# A minibinder against a Bacteroidia protoporphyrinogen oxidase

A histidine sits on a helix of the target, a menaquinone-dependent protoporphyrinogen oxidase from Bacteroidia, in a patch that mixes small hydrophobic side chains with basic ones. This was where a 79-residue minibinder was modeled. Nothing here was measured: every structure and every effect on binding is a prediction.

Target sequence: MKTAILYLSTHGCTINVAHRIAVKLGGEVDLINLKNKPRVRLDDYDRIILGGSIHAGKIQKELRSFCERNLDKLTQKELGLYICCMYKGVQAEVQLRNAFPEALHRHAKAEAIMGGAFYFEKMNFVERFLVKKMTGTTKTTVRINQDAIRRFSDKMKQSTISDPDRA

Starting binder: NLLTREETAEILFEEGDRLREENGKELAGKSLEELVKAFNKYLEENGAMEEIRKRISPKQLKELSSLIKFVIKGVFGFN

Computed backbone of the complex, before any changes:
Amino acid sequence: MKTAILYLSTHGCTINVAHRIAVKLGGEVDLINLKNKPRVRLDDYDRIILGGSIHAGKIQKELRSFCERNLDKLTQKELGLYICCMYKGVQAEVQLRNAFPEALHRHAKAEAIMGGAFYFEKMNFVERFLVKKMTGTTKTTVRINQDAIRRFSDKMKQSTISDPDRA
Amino acid sequence: NLLTREETAEILFEEGDRLREENGKELAGKSLEELVKAFNKYLEENGAMEEIRKRISPKQLKELSSLIKFVIKGVFGFN
């Protein structure tokens, strides 16, 4: 099984999560930043995982556009969806629901909210200012939910079709 | 007795997270190559590297440098 983890990140949380998922999945896993490779060949993969972060209450436009352009192909894959966000509870659930087209939520095998991280060396001036006001710190802070990553990865590893030739 | 690749990587992620928490200010803005060097040094000095080498297969040993780089890229959020 060949897997791609497609992410769009400026702050590192979705990258951190992608590396941890890749280790847990094992096998052939490509990590692709859609900012650098926006026209990935989805036909090369059996399993797709999409990762984004919430910025100013919204998923990045480039990730949303990618999903919309590729709805038909994405709904033919074993699909996982995750977000990084600092909100919790109902607010985080709303962010996940709004981040991706409804068709992908209906199709996805697993979805997760992975927590968040602030990599201050990756932020611009405005972002650092806002995070400092919100958190009281300019220090890199990683609050990633390891249990969410594990549960998501376990769901993604579960076969939905028994096929002895797929090994 | 032998660690799987996943178990090895989980140990490396824990050590990498500790390095970031303890030395993040000094390592902020460093290149990936500099972070890999710092991580290898940290692993040697705290004994984790020796413990890992004792518990992995020869195949995993050949791949260990790549896994260390992969882990530290994740820990520090490198693209």

That histidine, target H19, lay against F13 from the binder's helix 1 and against F70 and K73 from its helix 4. Binder E10 and D17 formed salt bridges with target K24 and R20, respectively. Both chains have an arginine at position 20, and these like charges started close together.

## 1. G74H

With G74H, the binder appeared to bind far less tightly in the prediction. Binder G74, in helix 4, had hydrogen-bonded through its backbone to target N16, but the mutant could not be placed reliably on the target. Such a close backbone approach probably left no room for an imidazole ring. Glycine stayed.

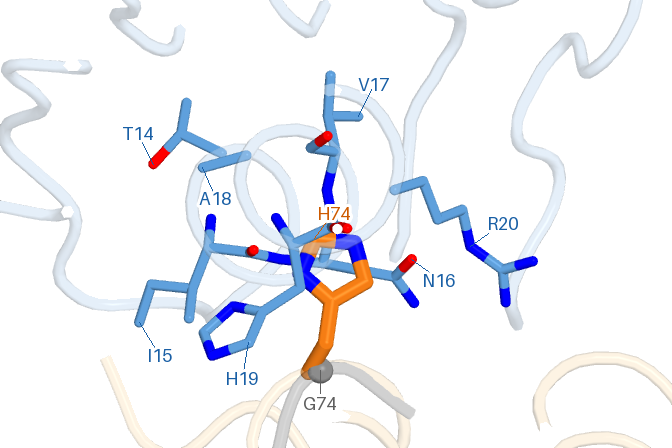
G74H laid onto the earlier pose near target I15, N16 and H19, with the old side chain gray, the new one orange and target residues blue. Only one of the repeated predictions is pictured each time, with dashes for its possible hydrogen bonds; the description keeps to bonds found in a majority of the models.

## 2. E21Q

The E21Q mutant's predicted affinity was higher than that of the best design so far. Binder E21, in helix 1, had no stable partner, whereas glutamine hydrogen-bonded to the backbone of target V142. An amide can donate a hydrogen bond where a charged carboxylate cannot, which may explain the gain.

The pose also shifted. Binder D17 picked up target N16 and V142, while binder R20 moved away from target R20 and V142 to rest against Y119. Binder F13 lost touch with target V23. E21Q was carried forward.

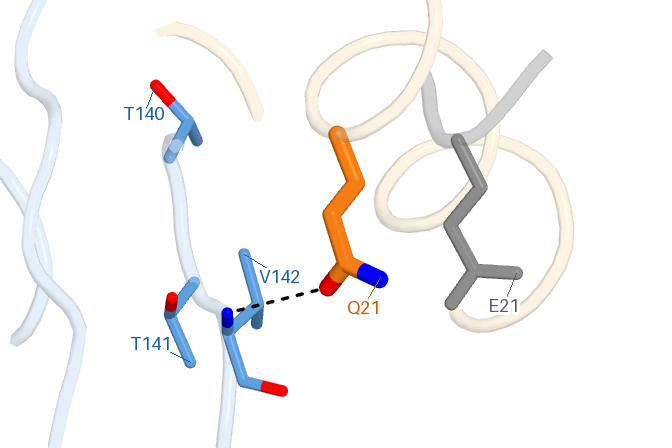
E21Q beside target T140, T141 and V142.

## 3. Q21R

For Q21R, the predicted direction of binding was downward. Arginine found no lasting contact to replace the bond to target V142. Binder D17 also let go of target N16 and V142, and binder R20 lost a salt bridge with target E121. Arginine is a capable donor, so length or charge was the likelier problem. Q21 remained.

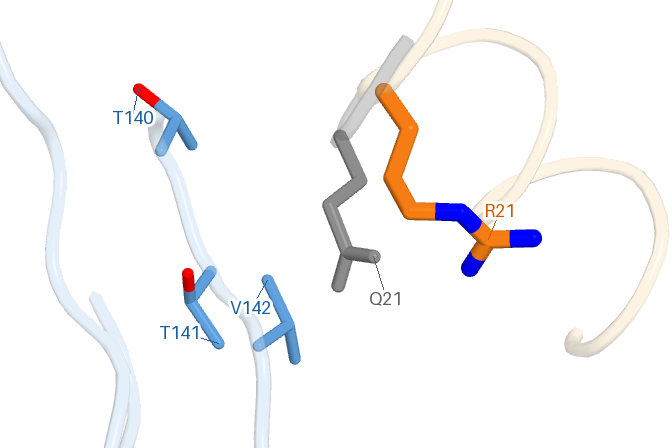
Q21R with target T140, T141 and V142.

## 4. F70K

The modeled complex suggested that F70K greatly loosened binding. Binder F70, in helix 4, had covered target H19, V23 and L31, but lysine only grazed H19. A flexible, charged chain is presumably a poor match for this largely nonpolar patch. Several contacts elsewhere disappeared too, and a new backbone hydrogen bond from binder F78 to target H19 did not compensate. The mutation was dropped.

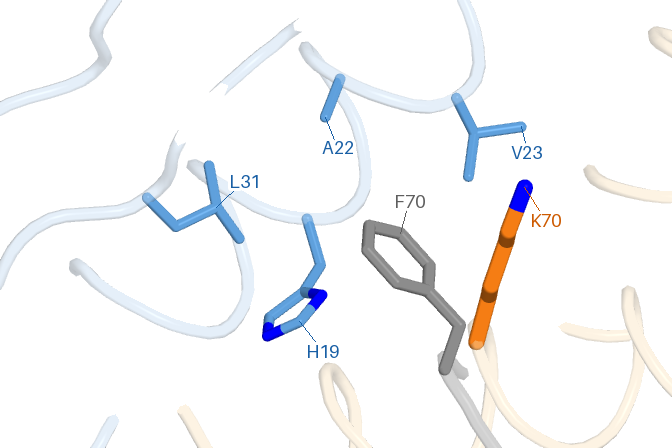
F70K among target H19, A22, V23 and L31.

## 5. D17E

Adding D17E was expected to make binding much weaker. Glutamate at this helix 1 position preserved aspartate's hydrogen bond to target N16 and its salt bridge with target R20, but no longer lay against V142. The bond from binder Q21 to target V142 and the bridge from binder R20 to target E121 both broke. The charge was unchanged, so the extra methylene seems to have upset the spacing of the surrounding contacts. D17 was retained.

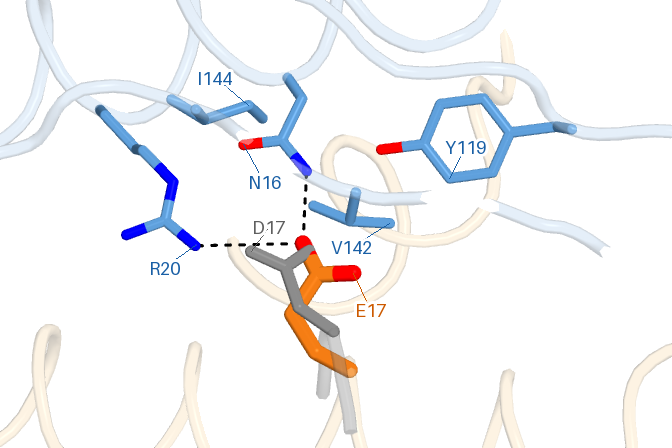
D17E with target N16, R20, Y119, V142 and I144.

## 6. G24Y/G74Q

With G24Y/G74Q, predicted affinity fell sharply. Binder G24, in helix 1, had just brushed target E121, and binder G74 had shared a main-chain hydrogen bond with target N16. The double mutant had no dependable pose and was discarded. Crowding at position 74 would agree with G74H, although the tyrosine could also have contributed.

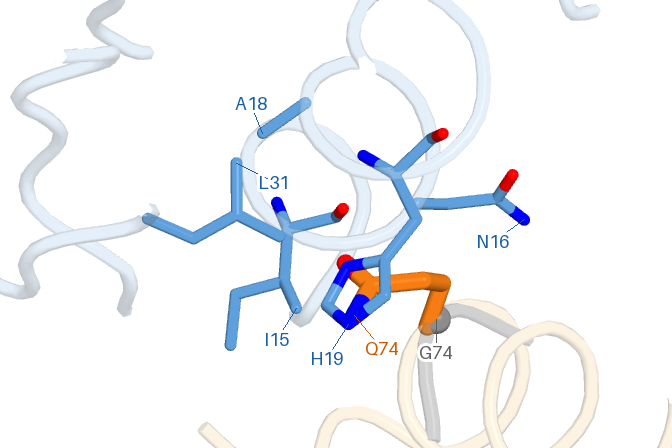
G74Q laid onto the earlier pose near target I15, N16 and H19.

## 7. F13H

With F13H, the modeled binder appeared to hold the target much less tightly. Binder F13 had rested against target H19 and R20, and the mutant's position became uncertain. Histidine keeps a flat ring but is smaller and more polar, so aromaticity alone was apparently not enough. F13 stayed.

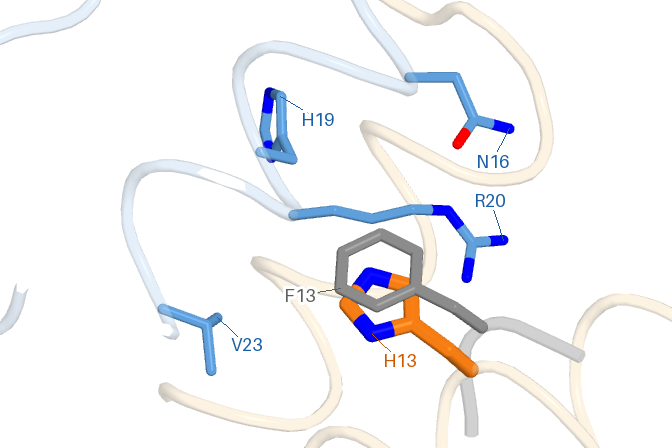
F13H near target N16, H19, R20 and V23.

## 8. F13V

The F13V mutant's computed affinity was far below that of the best design so far. Again, no reliable complex emerged. Valine is hydrophobic, but it is short and β-branched and probably could not span target H19 and R20. Together with F13H, this suggested a need for a large nonpolar face, and phenylalanine was kept.

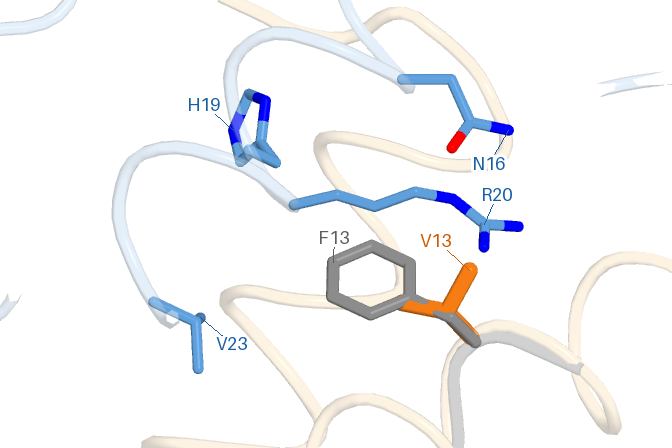
F13V laid onto the earlier pose near target H19, R20 and V23.

## 9. A28T

For A28T, predicted binding went steeply down. Alanine and threonine at this binder loop position both touched target E121, so that contact did not explain the result. The pose moved, however, undoing much of the rearrangement seen with E21Q. Binder D17 lost target N16 and V142, and binder R20 left target Y119 and again approached target R20. The added bulk may have nudged the binder out of position. A28 remained.

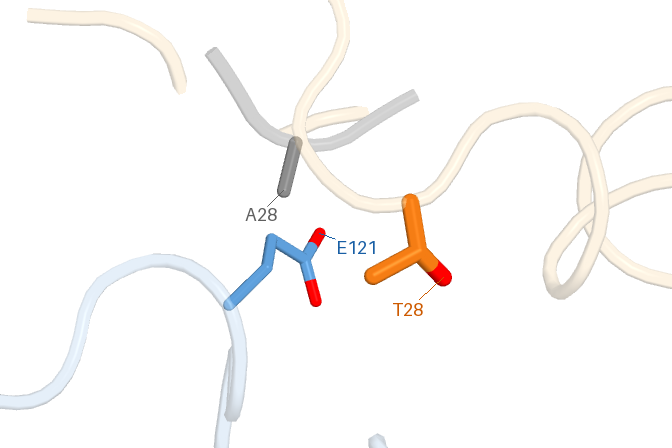
A28T next to target E121.

## 10. F70I/K73Q

Modeling suggested that F70I/K73Q loosened binding severely. Both binder residues had leaned on target H19 from helix 4, with F70 also reaching V23 and L31. The mutant had no trustworthy placement. Smaller side chains may have left H19 poorly covered, but neither mutation could be blamed individually, and both were dropped.

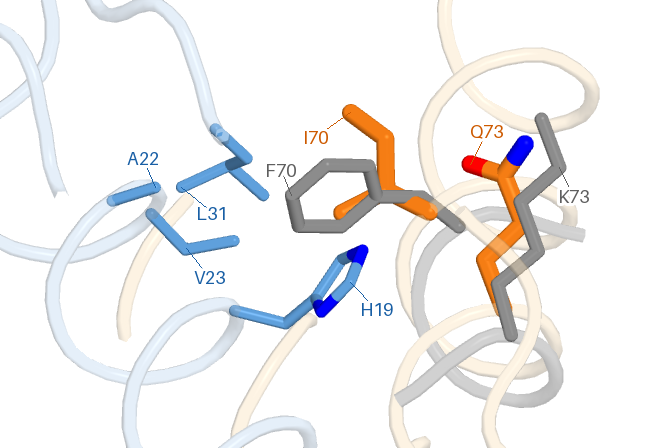
F70I/K73Q with target H19, A22, V23 and L31.

## 11. N79E

Adding N79E was predicted to tighten binding. The binder's C-terminal asparagine had hydrogen-bonded to target Y7 and N33. Glutamate gave up Y7 but stayed against N33 and kept a hydrogen bond to it. Elsewhere, binder R20 was no longer close to the like charge of target K122. That relief may have helped, though the local contacts offered no clear reason for the gain. N79E joined the best design so far.

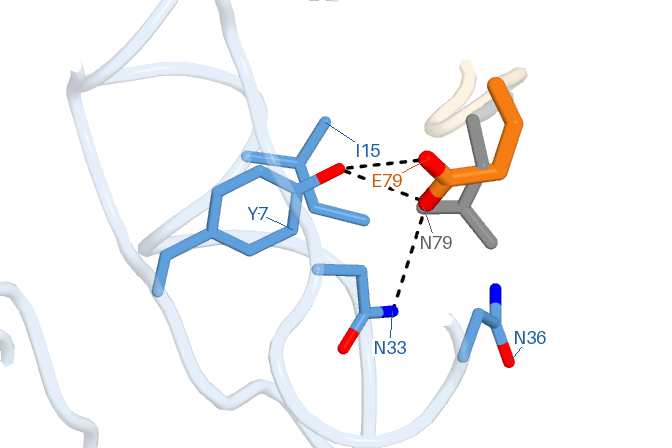
N79E with target Y7, I15, N33 and N36.

## 12. D17E/E79V

With D17E/E79V, expected affinity decreased greatly. Valine, which has no polar side-chain group, lost the hydrogen bond to target N33 and only skimmed I15, N33 and N36. As before, binder E17 lost target V142, and the links from binder Q21 to target V142 and binder R20 to target E121 disappeared. D17E had already been costly alone, so valine's share was unclear. Neither was kept.

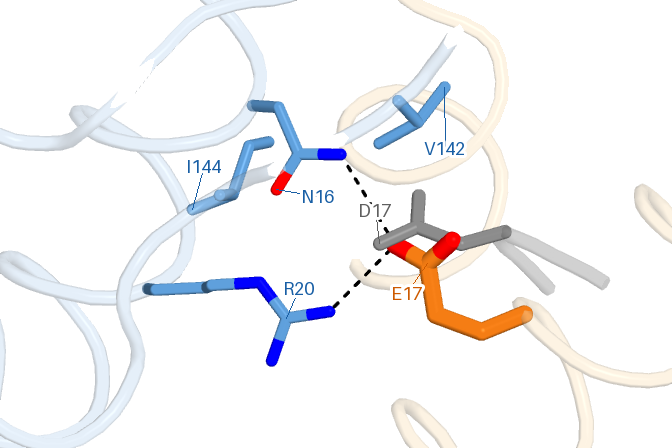
D17E beside target N16, R20, V142 and I144.

## 13. L67W/F76E

With L67W/F76E, the binder appeared far weaker in the model. In helix 4, binder L67 had only lightly met target V23, and binder F76 had no consistent target contact, yet the mutant could not be positioned reliably. Lost contacts hardly explained this. The added bulk or charge may have disturbed the binder's own packing, and the pair was set aside.

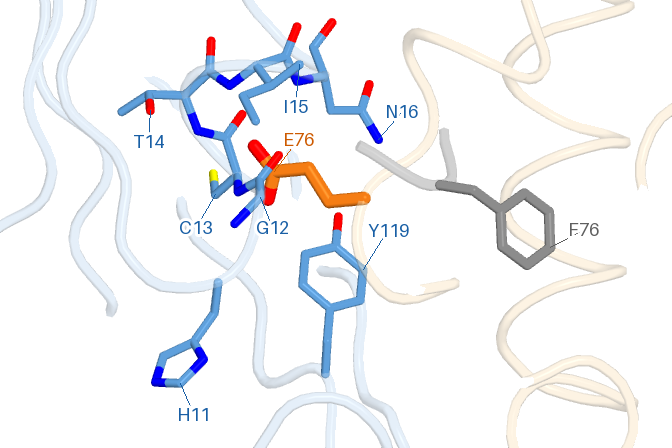
F76E laid onto the earlier pose near target H11, G12, N16 and Y119.

## 14. E6D/K25E

The E6D/K25E mutant's predicted affinity exceeded that of the best design so far. Both positions are in helix 1. Binder E6 had touched target K24 and formed a salt bridge with K157, whereas aspartate only brushed V23 and K24. Binder K25 had lain against target F120, while glutamate lay against E121 and formed a salt bridge with R128.

Binder R5 also gained a hydrogen bond to the backbone of target V23, and binder E10 reached target Q146. The charge reversal near target R128 is an attractive explanation, but neither mutation was tested alone. Both were carried forward.

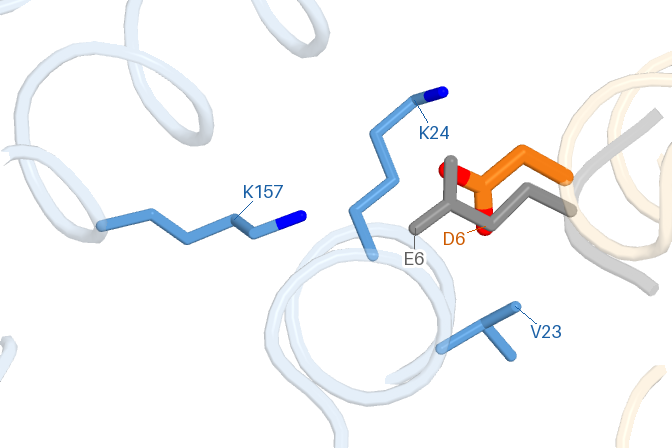
E6D near target V23, K24 and K157.

## 15. Q21E

For Q21E, the computed trend in binding was sharply downward. Restoring the original glutamate removed the binder's contact with target T140 and its hydrogen bond to the V142 backbone. Binder R5, E10 and D17 also lost contacts, despite some gains in helix 4. Because the two side chains are nearly the same size, this supported the importance of the neutral amide. Q21 stayed.

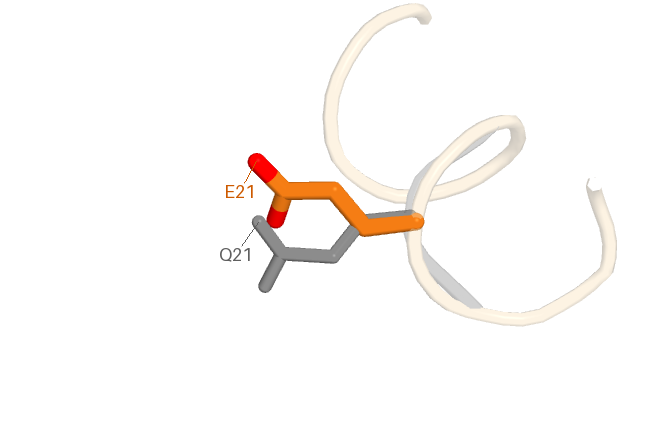
Q21E, with the old binder laid onto the new pose and no target residue near enough to draw.

## 16. Q21K/G74N

The model suggested that Q21K/G74N loosened binding drastically. Binder Q21 had engaged target T140 and V142, while binder G74 sat lightly against target G12, I15, N16 and H19. No convincing pose remained. Given the earlier results at both positions, either the long cation or the replacement of glycine could have been responsible. Both were discarded.

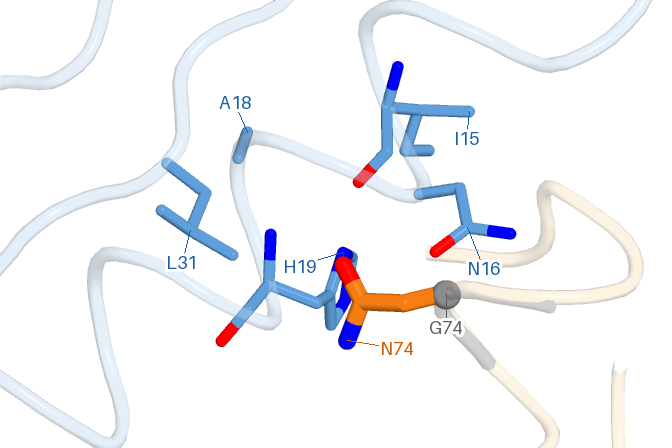
G74N laid onto the earlier pose near target I15, N16 and H19.

## 17. E10R

Adding E10R was expected to weaken binding greatly. Binder E10, in helix 1, had formed salt bridges with target K24 and R150 and touched Q146. The mutant's placement was unreliable, plausibly because arginine turned attraction to this basic patch into repulsion. E10 was retained.

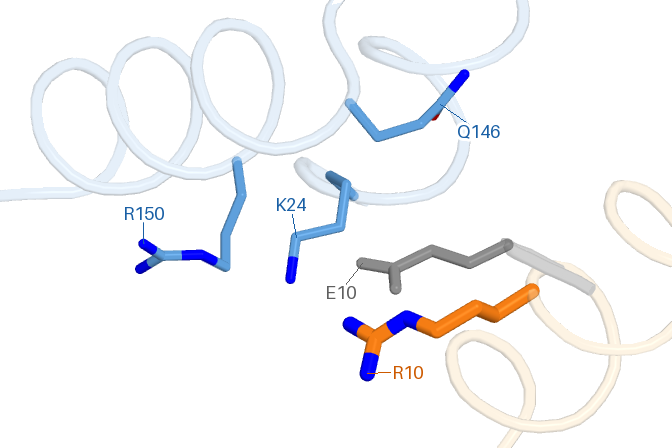
E10R with target K24, Q146 and R150.

## 18. Q21Y

With Q21Y, predicted affinity dropped steeply. Tyrosine lay against target K139 instead of T140 and made no hydrogen bond to the V142 backbone. Its rigid ring probably could not put a donor where glutamine had, and the mutation was dropped.

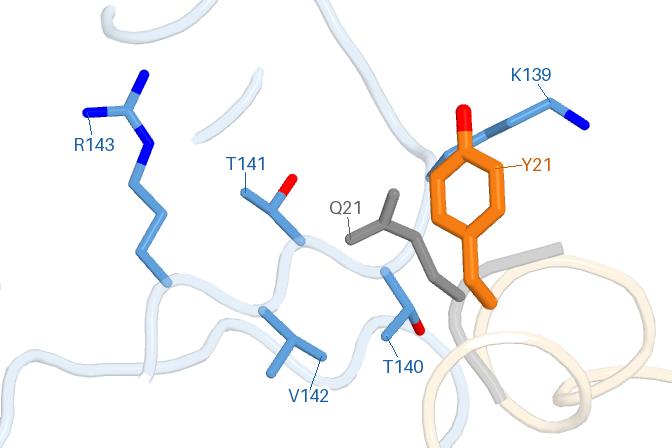
Q21Y with target K139, T140 and V142.

## What the target wants

The best design overall was mutant 14, which carried E6D/E21Q/K25E/N79E. It had a confidently modeled interface and was predicted to bind far better than the starting binder.

Final binder: NLLTRDETAEILFEEGDRLRQENGEELAGKSLEELVKAFNKYLEENGAMEEIRKRISPKQLKELSSLIKFVIKGVFGFE

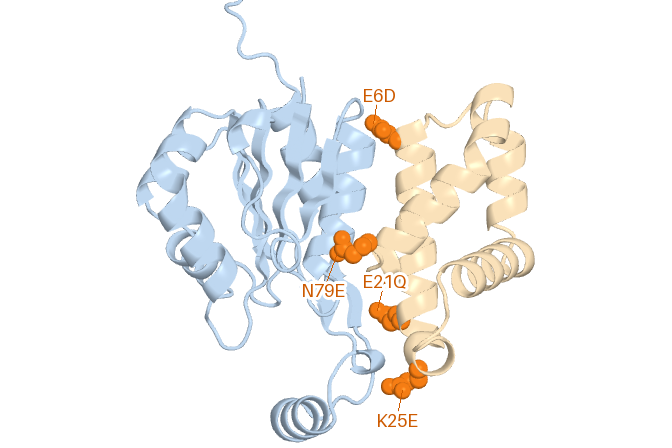
The whole final complex, with the target pale blue, the binder pale orange and side chains that differ from the start as orange spheres.

The predictions favored large nonpolar rings at binder positions 13 and 70, covering target H19 and V23, with K73 alongside. They also favored a closely spaced polar network: the short acid D17 meeting target N16, R20 and V142, and the neutral amide Q21 bonding to the V142 backbone. Binder R20 accompanied this network by pairing with target E121.

Around that center, the models preferred an acid at binder position 10, facing target K24 and R150, and glutamate at 79, beside target N33. Glutamate at 25 suited target R128, although its benefit was never separated from that of E6D.

The predictions argued against enlarging binder G74 or A28, shrinking or adding polarity to either of those phenylalanines, lengthening D17, putting a positive charge at position 10, or exchanging Q21 for a charged or bulky residue.